# Binder design notes: Sulfuracidifex tepidarius nucleotidyl transferase domain

The target is the polymerase nucleotidyl transferase domain-containing protein from Sulfuracidifex tepidarius, and the binder is a 92-residue minibinder. Every structure and every verdict on binding below was computed; nothing was measured in a laboratory.

Target sequence: MSLKRQNNNLEEPISHMKNYQQGREKRSEERESEEVREYTSILCRGYSVILFGSRARNTNGPESDYDLLVIGKRCPPTPSSSAVDIHFVDLSSLERCVRDFDLVVIDAFYDGKLICDPLKVGGVRKLVMKRVEGLIRTENGWETV

Starting binder, the first working design: HRRIYPVSPRDFLRRYAKNRLERFFFGIYSREELREILRNIFRNGFGLDPNEVMSILFEVFREIKSEFKNSPDYRIFRRRYKEFAEVLNELL

A model of the two together, with the target as the first chain:
């Protein structure tokens, strides 16, 4: 019975360590992405869901969180992944949030990615576009000219 | 004499929940103690309905995560998050 032979793994070069770390980050990001898809597929049965923030704009890093605007009549269940940031808005409050310039709602409808819309709230984007007319988007939000 | 400023139900709950949940994520509370803390939050409500309570808990969670991400304690946070999510979902 012949076993081991891992003598050649005693000291890895720095470049091998960087490759290993990059591999772990990629596998972790893929797992998180799959967990998010599973979670949103469950939500989509009764919630309208918008992905927004850096992951929707494709400006994210591999460790960036997933910002979800979740619209419904009750708060959603808590996701299994700590990488998900839930922003819940009651369906009855949605248009008021646009009127009152709730930054999460404004940003989500402005350049977020609509994942699913069983509650048929997609038309709110029209209200958001009207609400931001004449404003300029900055790093800290929206400003008048 | 000191001034007494009223604290809104949302602000009170946010401060209370953050204090307790931070201790959980640092490993001070057990899973059973977490369950009792969350059950008490929902039972008392602080004048808020359950959807408002949950929304505030999501806000508090985001704050706590942000603080842990900037520290070496993030590994502890991720380990305990699973218990947090399971207990919270059991209560609802």
């Amino acid at each position: 019975m012949s076993l081991k032979r891992q003598n050649n793994n005693l000291e890895e070069p720095i470049s091998h360590m960087k490759n290993y770390q990059q591999g772990r980050e990629k596998r972790s990001e893929e797992r998180e992405s799959e967990e998010v898809r599973e979670y949103t597929s469950i939500l989509c049965r009764g919630y309208s869901v918008i992905l927004f923030g850096s992951r929707a704009r494709n400006t994210n890093g591999p460790e960036s969180d997933y910002d979800l605007l979740v619209i419904g009549k009750r708060c959603p269940p808590t996701p299994s992944s700590s990488a998900v940031d839930i922003h819940f808005v009651d369906l009855s409050s949605l248009e008021r949030c646009v009127r009152d310039f709730d930054l999460v709602v404004i940003d989500a409808f402005y350049d977020g990615k609509l994942i699913c819309d069983p509650l048929k709230v997609g038309g709110v984007r029209k209200l958001v576009m009207k609400r931001v007319e004449g404003l300029i988007r900055t790093e800290n939000g929206w400003e008048t000219v | 004499h000191r001034r007494i400023y009223p604290v809104s139900p949302r602000d009170f709950l946010r401060r209370y929940a953050k204090n307790r949940l931070e201790r959980f994520f640092f490993g001070i509370y057990s899973r059973e103690e977490l369950r009792e803390i969350l059950r008490n939050i929902f039972r008392n409500g602080f004048g808020l309905d359950p959807n408002e309570v949950m929304s505030i808990l999501f806000e508090v969670f985001r704050e706590i995560k942000s603080e842990f991400k900037n520290s070496p304690d993030y590994r502890i946070f991720r380990r305990r998050y699973k218990e947090f999510a399971e207990v919270l979902n059991e209560l609802l």

## 1. Y81H with A85K

Swapping in Y to H at position 81 and A to K at position 85 was predicted to leave a much weaker binder of the target, so the working design stayed as it was. Both residues sit on the binder's helix 4. Y81 had packed along the target's loop from P79 to S82, with its side chain hydrogen-bonded to the backbone of P79, while the small A85 rested against the target's T78. The model of the variant gave no trustworthy placement, so no new contacts could be read. Histidine offers less aromatic surface than tyrosine, and a long charged lysine probably suited the space beside T78 poorly. The two effects can't be separated.

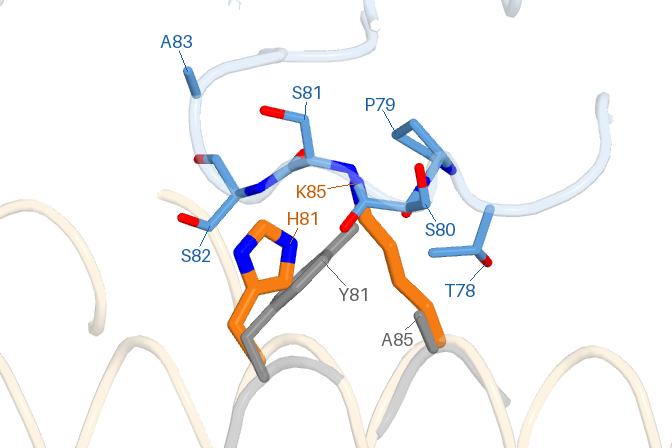
Close-up of Y81H and A85K, with the old side chains in gray, the new ones in orange and target residues T78, P79, S80, S81, S82 and A83 in blue. Only one of the repeated predictions is pictured each time, with dashes for its possible hydrogen bonds; the description keeps to bonds found in a majority of the models.

## 2. S55F with F77T

Following S to F at position 55 and F to T at position 77, this variant was predicted to bind the target much more weakly, and it was set aside. S55, on helix 3, had only grazed the target's C75 and F88. F77, on helix 4, had made slight contact with the target's S82. Neither was a major contact, yet the prediction no longer settled on a reliable arrangement. One possible reason is size: a bulky phenylalanine may not have fitted where a small serine had sat. The old contacts alone don't explain so large a loss.

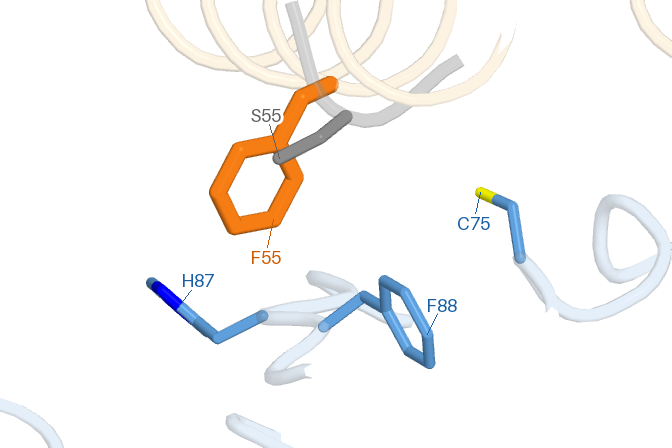
Close-up of S55F near target residues C75, H87 and F88.

## 3. M54R with R62E

M to R at position 54 and R to E at position 62, when placed in the working design, were predicted to shift binding to the target very unfavorably. The working design was kept. Both positions are on helix 3. M54 had packed against the target's C75. R62 had lain against the target's D85 and H87, its side chain also hydrogen-bonded to the backbone of I86. The variant's interface could not be placed with confidence. The likeliest problem was charge, since E62 would bring a negative group towards the acidic D85, though M54R may have contributed too.

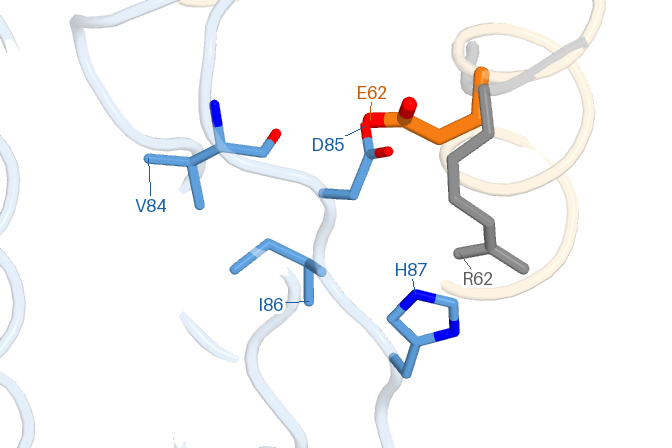
Close-up of R62E near target residues V84, D85, I86 and H87, with the variant laid onto the earlier design's pose.

## 4. F58W with F61L

Now, when it came to F to W at position 58 and F to L at position 61, predicted binding to the target got better, and this variant became the working design. Both residues are on helix 3. F58 had packed on the target's C75, P76 and I86. W58 kept all three, added F88, and formed a hydrogen bond to T78. F61 had touched the target's S82, whereas L61 made no steady contact. The larger aromatic ring, with its polar NH group, plausibly accounts for the gain, but the swaps were not tested apart. Elsewhere, N51 gained packing on C75 and A85 lost its packing on T78.

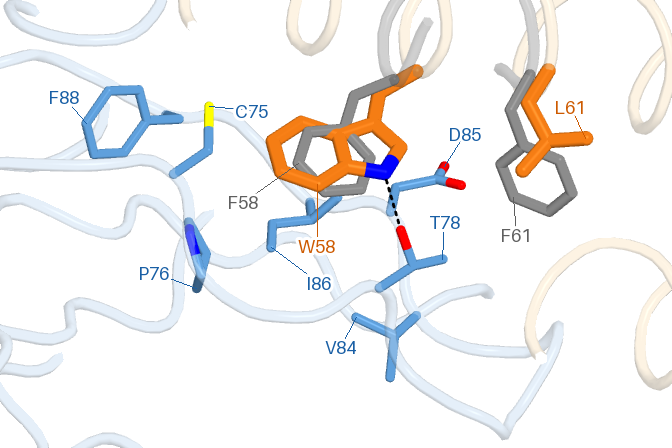
Close-up of F58W and F61L near target residues C75, P76, T78, V84, D85, I86 and F88.

## 5. K65E with Y74F

Swapping in K to E at position 65 and Y to F at position 74 was predicted to leave a much weaker binder of the target, and the working design did not change. On helix 3, the binder's K65 had formed salt bridges with two target acids, D65 and D85, and its side chain had hydrogen-bonded to the backbone of S82. Y74, on helix 4, had barely met S82. No dependable pose emerged for the variant. Glutamate reverses the charge at position 65, so repulsion from the two aspartates is the probable cause, although Y74F was changed at the same time.

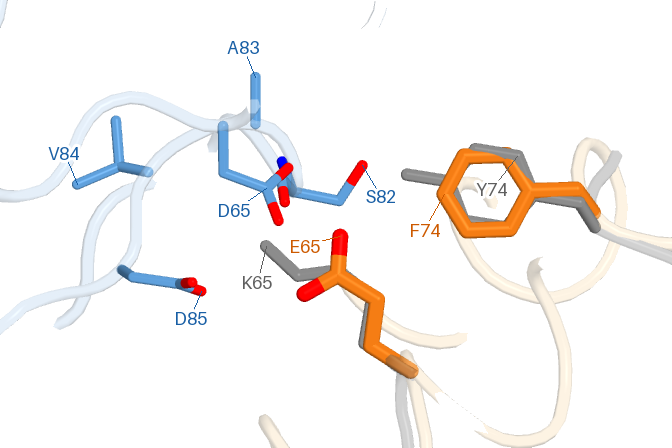
Close-up of K65E and Y74F near target residues D65, S82, A83, V84 and D85, with the variant laid onto the earlier design's pose.

## 6. R78Y with Y81H

Following R to Y at position 78 and Y to H at position 81, this variant was predicted to bind the target much more weakly, and it was not carried forward. Both residues are on helix 4. Y78 packed on the target's T78, P79 and S80, where R78 had only brushed S82. H81 packed on T78 and hydrogen-bonded to it, but gave up Y81's hydrogen bond to the P79 backbone and its packing along P79 to S82. The whole pose shifted, and the binder's N51 lost its contacts with R74 and C75. The new aromatic contact at 78 evidently did not make up for these losses.

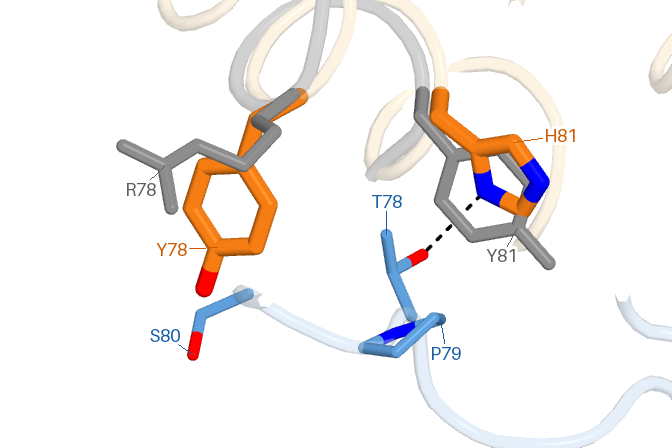
Close-up of Y81H and R78Y near target residues T78, P79 and S80, with the old binder laid onto the new pose.

## 7. Y81V with A85Q

Y to V at position 81 and A to Q at position 85, when placed in the working design, were predicted to shift binding to the target very unfavorably, leaving that design in place. V81 kept only the packing on the target's S82. It lost the rest of the serine-rich loop and the hydrogen bond to the P79 backbone. Q85 did gain something, packing on T78 and hydrogen-bonding to the backbone of S81. The binder's R78 also formed salt bridges with the target's E32 and D65. Meanwhile W58 lost its hydrogen bond to T78 and its packing on F88. Valine is smaller and has no hydroxyl, which fits the loss at 81.

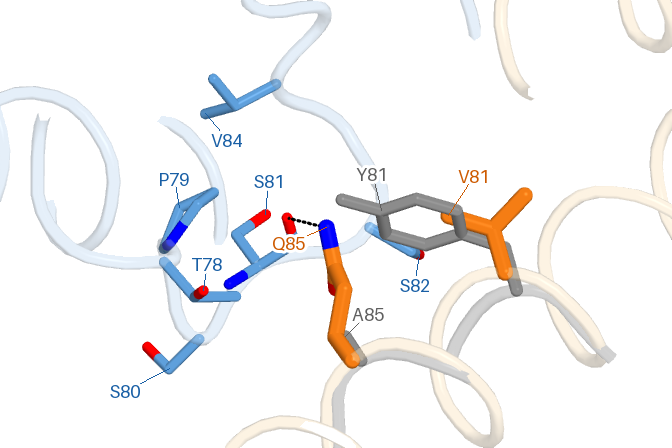
Close-up of Y81V and A85Q near target residues T78, P79, S80, S81, S82 and V84, with the old binder laid onto the new pose.

## 8. R78K with F84V

Now, when it came to R to K at position 78 and F to V at position 84, predicted binding to the target got better, and the variant became the new working design. Both positions are on helix 4. K78 grazed the target's S82 just as R78 had, and position 84 made no steady target contact before or after. The one change at the interface was that the binder's A85 packed on T78 again. The contacts therefore offer little explanation for the gain, and neither swap can be given the credit.

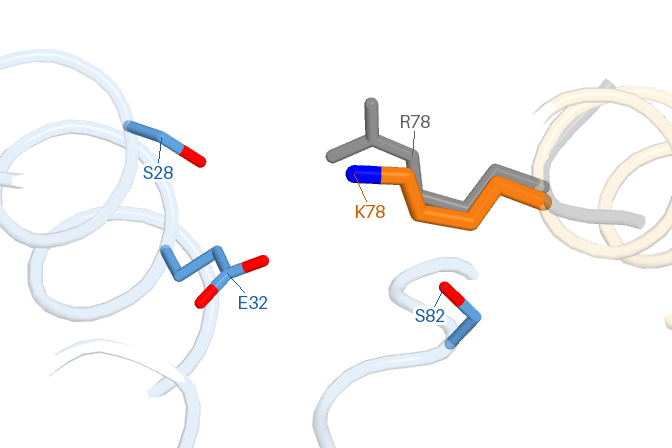
Close-up of R78K near target residues S28, E32 and S82.

## 9. R62K with Y81F

Swapping in R to K at position 62 and Y to F at position 81 was predicted to leave a weaker binder of the target, so the working design was retained. K62 kept the positive charge and formed a salt bridge with the target's D85, but it lost R62's packing on H87 and its hydrogen bond to the I86 backbone. F81 still packed on S80, S81 and S82, yet without a hydroxyl it could not hydrogen-bond to the P79 backbone. Each swap thus preserved part of the old role and lost a polar contact, which may be why the interface still formed but scored lower.

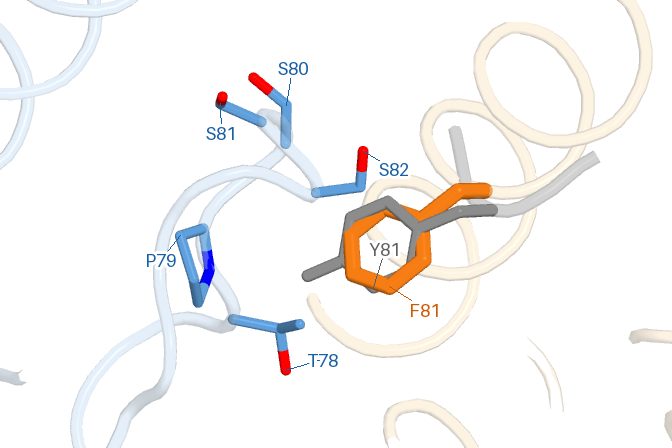
Close-up of Y81F near target residues T78, P79, S80, S81 and S82.

## 10. R62S with Y81G

Following R to S at position 62 and Y to G at position 81, this variant was predicted to bind the target much more weakly, and it was dropped. The working design's R62 reached D85, I86 and H87 on the target, while its Y81 covered S80 to S82 and held the P79 backbone. The model could not place the variant reliably. Serine is short and uncharged, and glycine has no side chain at all, so both anchors were probably lost together.

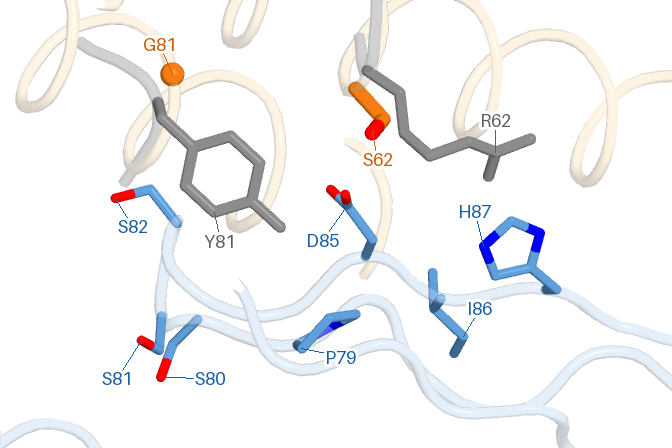
Close-up of Y81G and R62S near target residues P79, S80, S81, S82, D85, I86 and H87, with the variant laid onto the earlier design's pose.

## 11. W58R with N89E

W to R at position 58 and N to E at position 89, when placed in the working design, were predicted to shift binding to the target very unfavorably. The working design stood. W58 had packed on the target's C75, P76, T78, I86 and F88, with a hydrogen bond to T78. N89, on helix 4, had packed on P77 and T78 and hydrogen-bonded to the T78 backbone. The variant had no credible binding pose. Arginine puts a charge into a largely nonpolar contact, a plausible cause, but the part played by N89E is unknown.

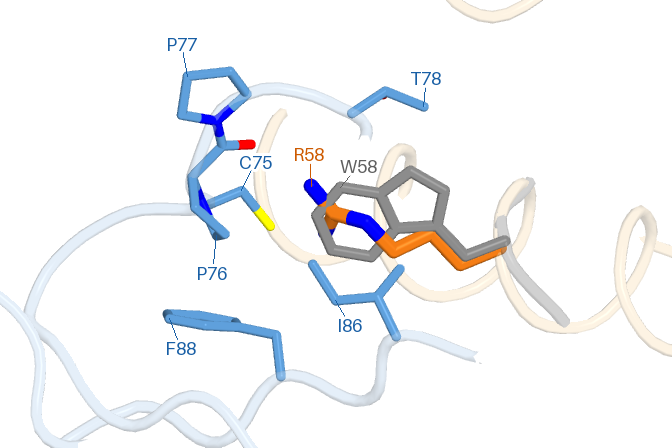
Close-up of W58R near target residues C75, P76, P77, T78, I86 and F88, with the variant laid onto the earlier design's pose.

## 12. A85Y with N89S

Now, when it came to A to Y at position 85 and N to S at position 89, predicted binding to the target got much worse, and the working design remained. These residues lie one turn apart on helix 4, and both had met the target's T78: A85 by packing, N89 by packing and by a hydrogen bond to its backbone. N89 also packed on P77. With the swaps, the prediction lost confidence in any arrangement. Tyrosine is far bulkier than alanine, so crowding at 85 is a reasonable suspicion, while the shorter S89 may have missed N89's contacts.

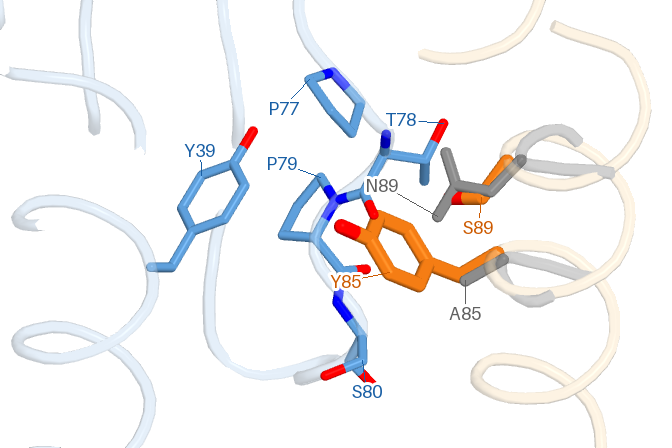
Close-up of A85Y and N89S near target residues Y39, P77, T78, P79 and S80, with the variant laid onto the earlier design's pose.

## 13. S55K with Y81L

Swapping in S to K at position 55 and Y to L at position 81 was predicted to leave a much weaker binder of the target, and the working design was unchanged. K55 packed on the target's F88, a firmer contact than S55 had made. L81 kept its packing on S82 but lost S80, S81 and the hydrogen bond to the P79 backbone. The binder's K78 and A85 picked up packing on S82 and S80, while N51 lost its packing on R74. Leucine is greasy but has neither ring nor hydroxyl, which probably made it a poor stand-in for tyrosine.

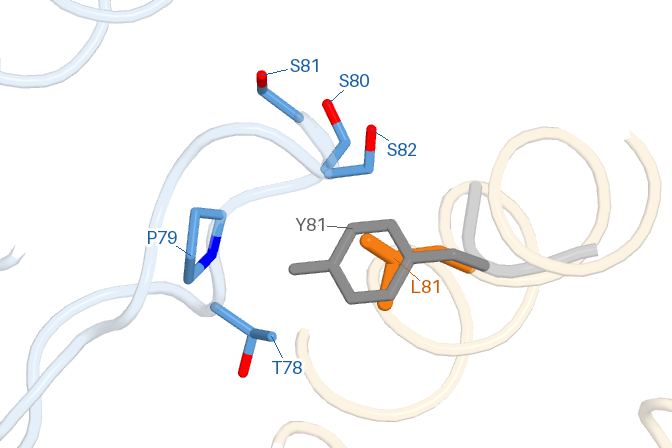
Close-up of Y81L near target residues T78, P79, S80, S81 and S82.

## 14. K65A with Y81I

Following K to A at position 65 and Y to I at position 81, this variant was predicted to bind the target much more weakly, and it was not adopted. K65 had bridged the target's D65 and D85 and hydrogen-bonded to the S82 backbone; Y81 had gripped the neighboring stretch from P79 to S82. No convincing pose was found. Alanine carries no charge to pair with the two aspartates, and isoleucine lacks tyrosine's hydroxyl, so both swaps could have contributed.

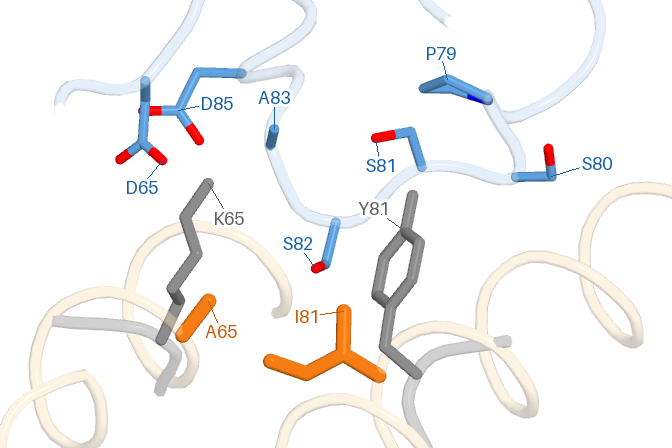
Close-up of Y81I and K65A near target residues D65, P79, S80, S81, S82, A83 and D85, with the variant laid onto the earlier design's pose.

## 15. F77L with L88M

F to L at position 77 and L to M at position 88, when placed in the working design, were predicted to shift binding to the target very unfavorably, so nothing was carried forward. Both residues are on helix 4. F77 had barely met the target's S82, and L88 had packed on T78. In the variant the binder was modelled in a different pose, and neither new side chain held a steady target contact. These are mild, nonpolar replacements, and the contacts do not show why they had so large an effect.

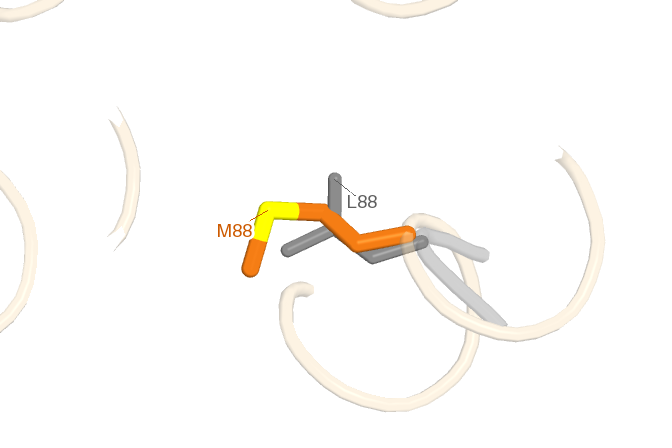
Close-up of L88M, with the old binder laid onto the new pose and no target residue close enough to be drawn.

## 16. S55R with W58F

Now, when it came to S to R at position 55 and W to F at position 58, predicted binding to the target got worse, and the working design held its place. R55 only skimmed the target's F88. F58 still packed on P76, T78, I86 and F88, but lost C75 and the hydrogen bond to T78. The binder's N51 gained a hydrogen bond to the K73 backbone. Phenylalanine is smaller than tryptophan and has no polar group on its ring, which may explain the decline, though S55R was also present.

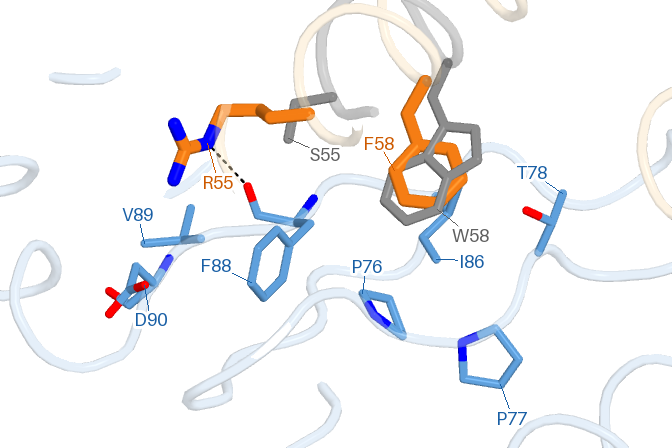
Close-up of W58F and S55R near target residues P76, P77, T78, I86, F88, V89 and D90.

## 17. W58Y with Y81Q

Swapping in W to Y at position 58 and Y to Q at position 81 was predicted to leave a weaker binder of the target, and the working design was kept. Y58 retained the hydrogen bond to T78, added one to the P76 backbone, and lost only the packing on C75. Q81 kept the hydrogen bond to the P79 backbone but none of the packing on S80 to S82. The binder's N51 gained hydrogen bonds to D90 and the K73 backbone while losing its packing on C75. Glutamine has no aromatic ring, so missing surface at 81 is one likely reason.

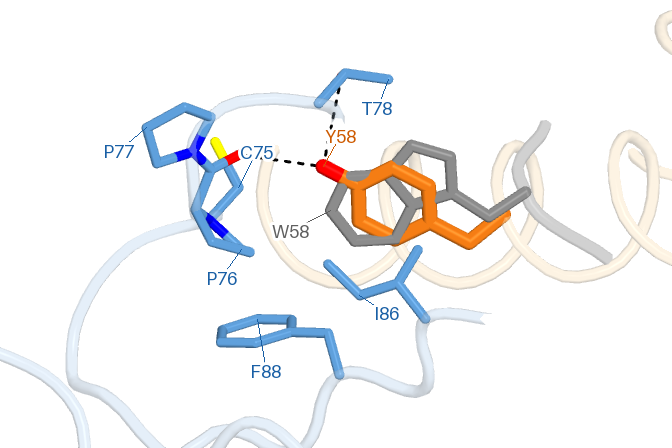
Close-up of W58Y near target residues C75, P76, P77, T78, I86 and F88.

## 18. K65E with Y81L

Following K to E at position 65 and Y to L at position 81, this variant was predicted to bind the target much more weakly, and it was rejected. The binder was modelled in a different pose, where neither E65 nor L81 held a steady target contact. The salt bridges to D65 and D85 were gone, as was the cover over S80 to S82. A negative charge facing two aspartates would be expected to disfavor the original pose, with the loss of tyrosine possibly adding to it.

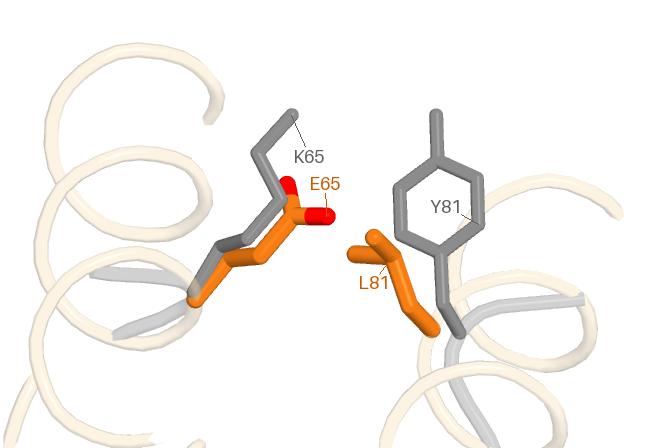
Close-up of Y81L and K65E, with the old binder laid onto the new pose and no target residue close enough to be drawn.

## 19. K65S with K82L

K to S at position 65 and K to L at position 82, when placed in the working design, were predicted to shift binding to the target very unfavorably, and the working design stayed. K82, on helix 4, had only brushed the target's S80, whereas K65 had carried both salt bridges and the hydrogen bond to the S82 backbone. The binder again moved to a different pose, with no steady contact from S65 or L82. Serine cannot supply the positive charge, which is the likelier cause, though K82L was not tested alone.

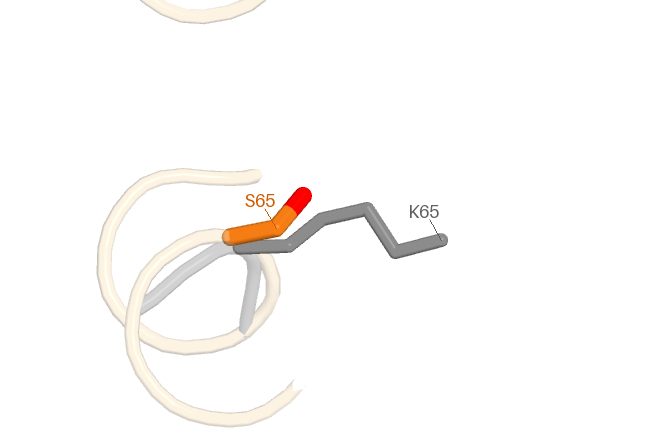
Close-up of K65S, with the old binder laid onto the new pose and no target residue close enough to be drawn.

## The best design

The best design was the working design from variant 8, carrying F58W, F61L, R78K and F84V. It was predicted to bind far better than the starting binder.

Final binder sequence: HRRIYPVSPRDFLRRYAKNRLERFFFGIYSREELREILRNIFRNGFGLDPNEVMSILWEVLREIKSEFKNSPDYRIFKRRYKEVAEVLNELL

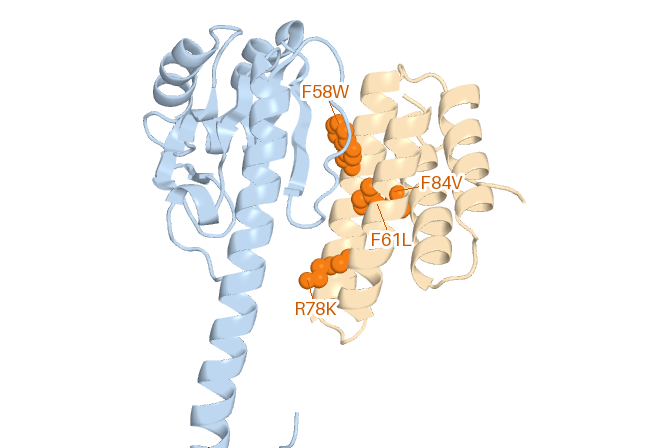
The whole final complex, with the target in pale blue, the binder in pale orange and the side chains that differ from the start shown as orange spheres.

## What this target wants from a binder

The predictions favor a binder that pairs nonpolar and aromatic surface with well-placed positive charge. At position 58, a large aromatic side chain suits the target's C75, P76, T78, I86 and F88. Tryptophan did best, phenylalanine and tyrosine appeared in weaker variants, and arginine in a much weaker one, always alongside a second swap.

Position 65 favors lysine, facing the target's D65 and D85; glutamate, alanine and serine all accompanied large losses. Position 62 favors arginine, which reaches D85, H87 and the I86 backbone. Lysine came with a smaller loss than serine or glutamate did.

Position 81 favors tyrosine, which combines packing on S80 to S82 with a hydrogen bond to the P79 backbone. Phenylalanine kept the packing and glutamine the hydrogen bond, and both sat in weaker variants; histidine, valine, leucine, isoleucine and glycine sat in much weaker ones. Near T78, the predictions favor keeping a small residue at 85, leucine at 88 and asparagine at 89, though none was tested alone.

N51 and K69 also contact the target but were never changed, so their importance is untested. The clearest things to avoid are acidic side chains facing D65 and D85, and the loss of tyrosine at 81.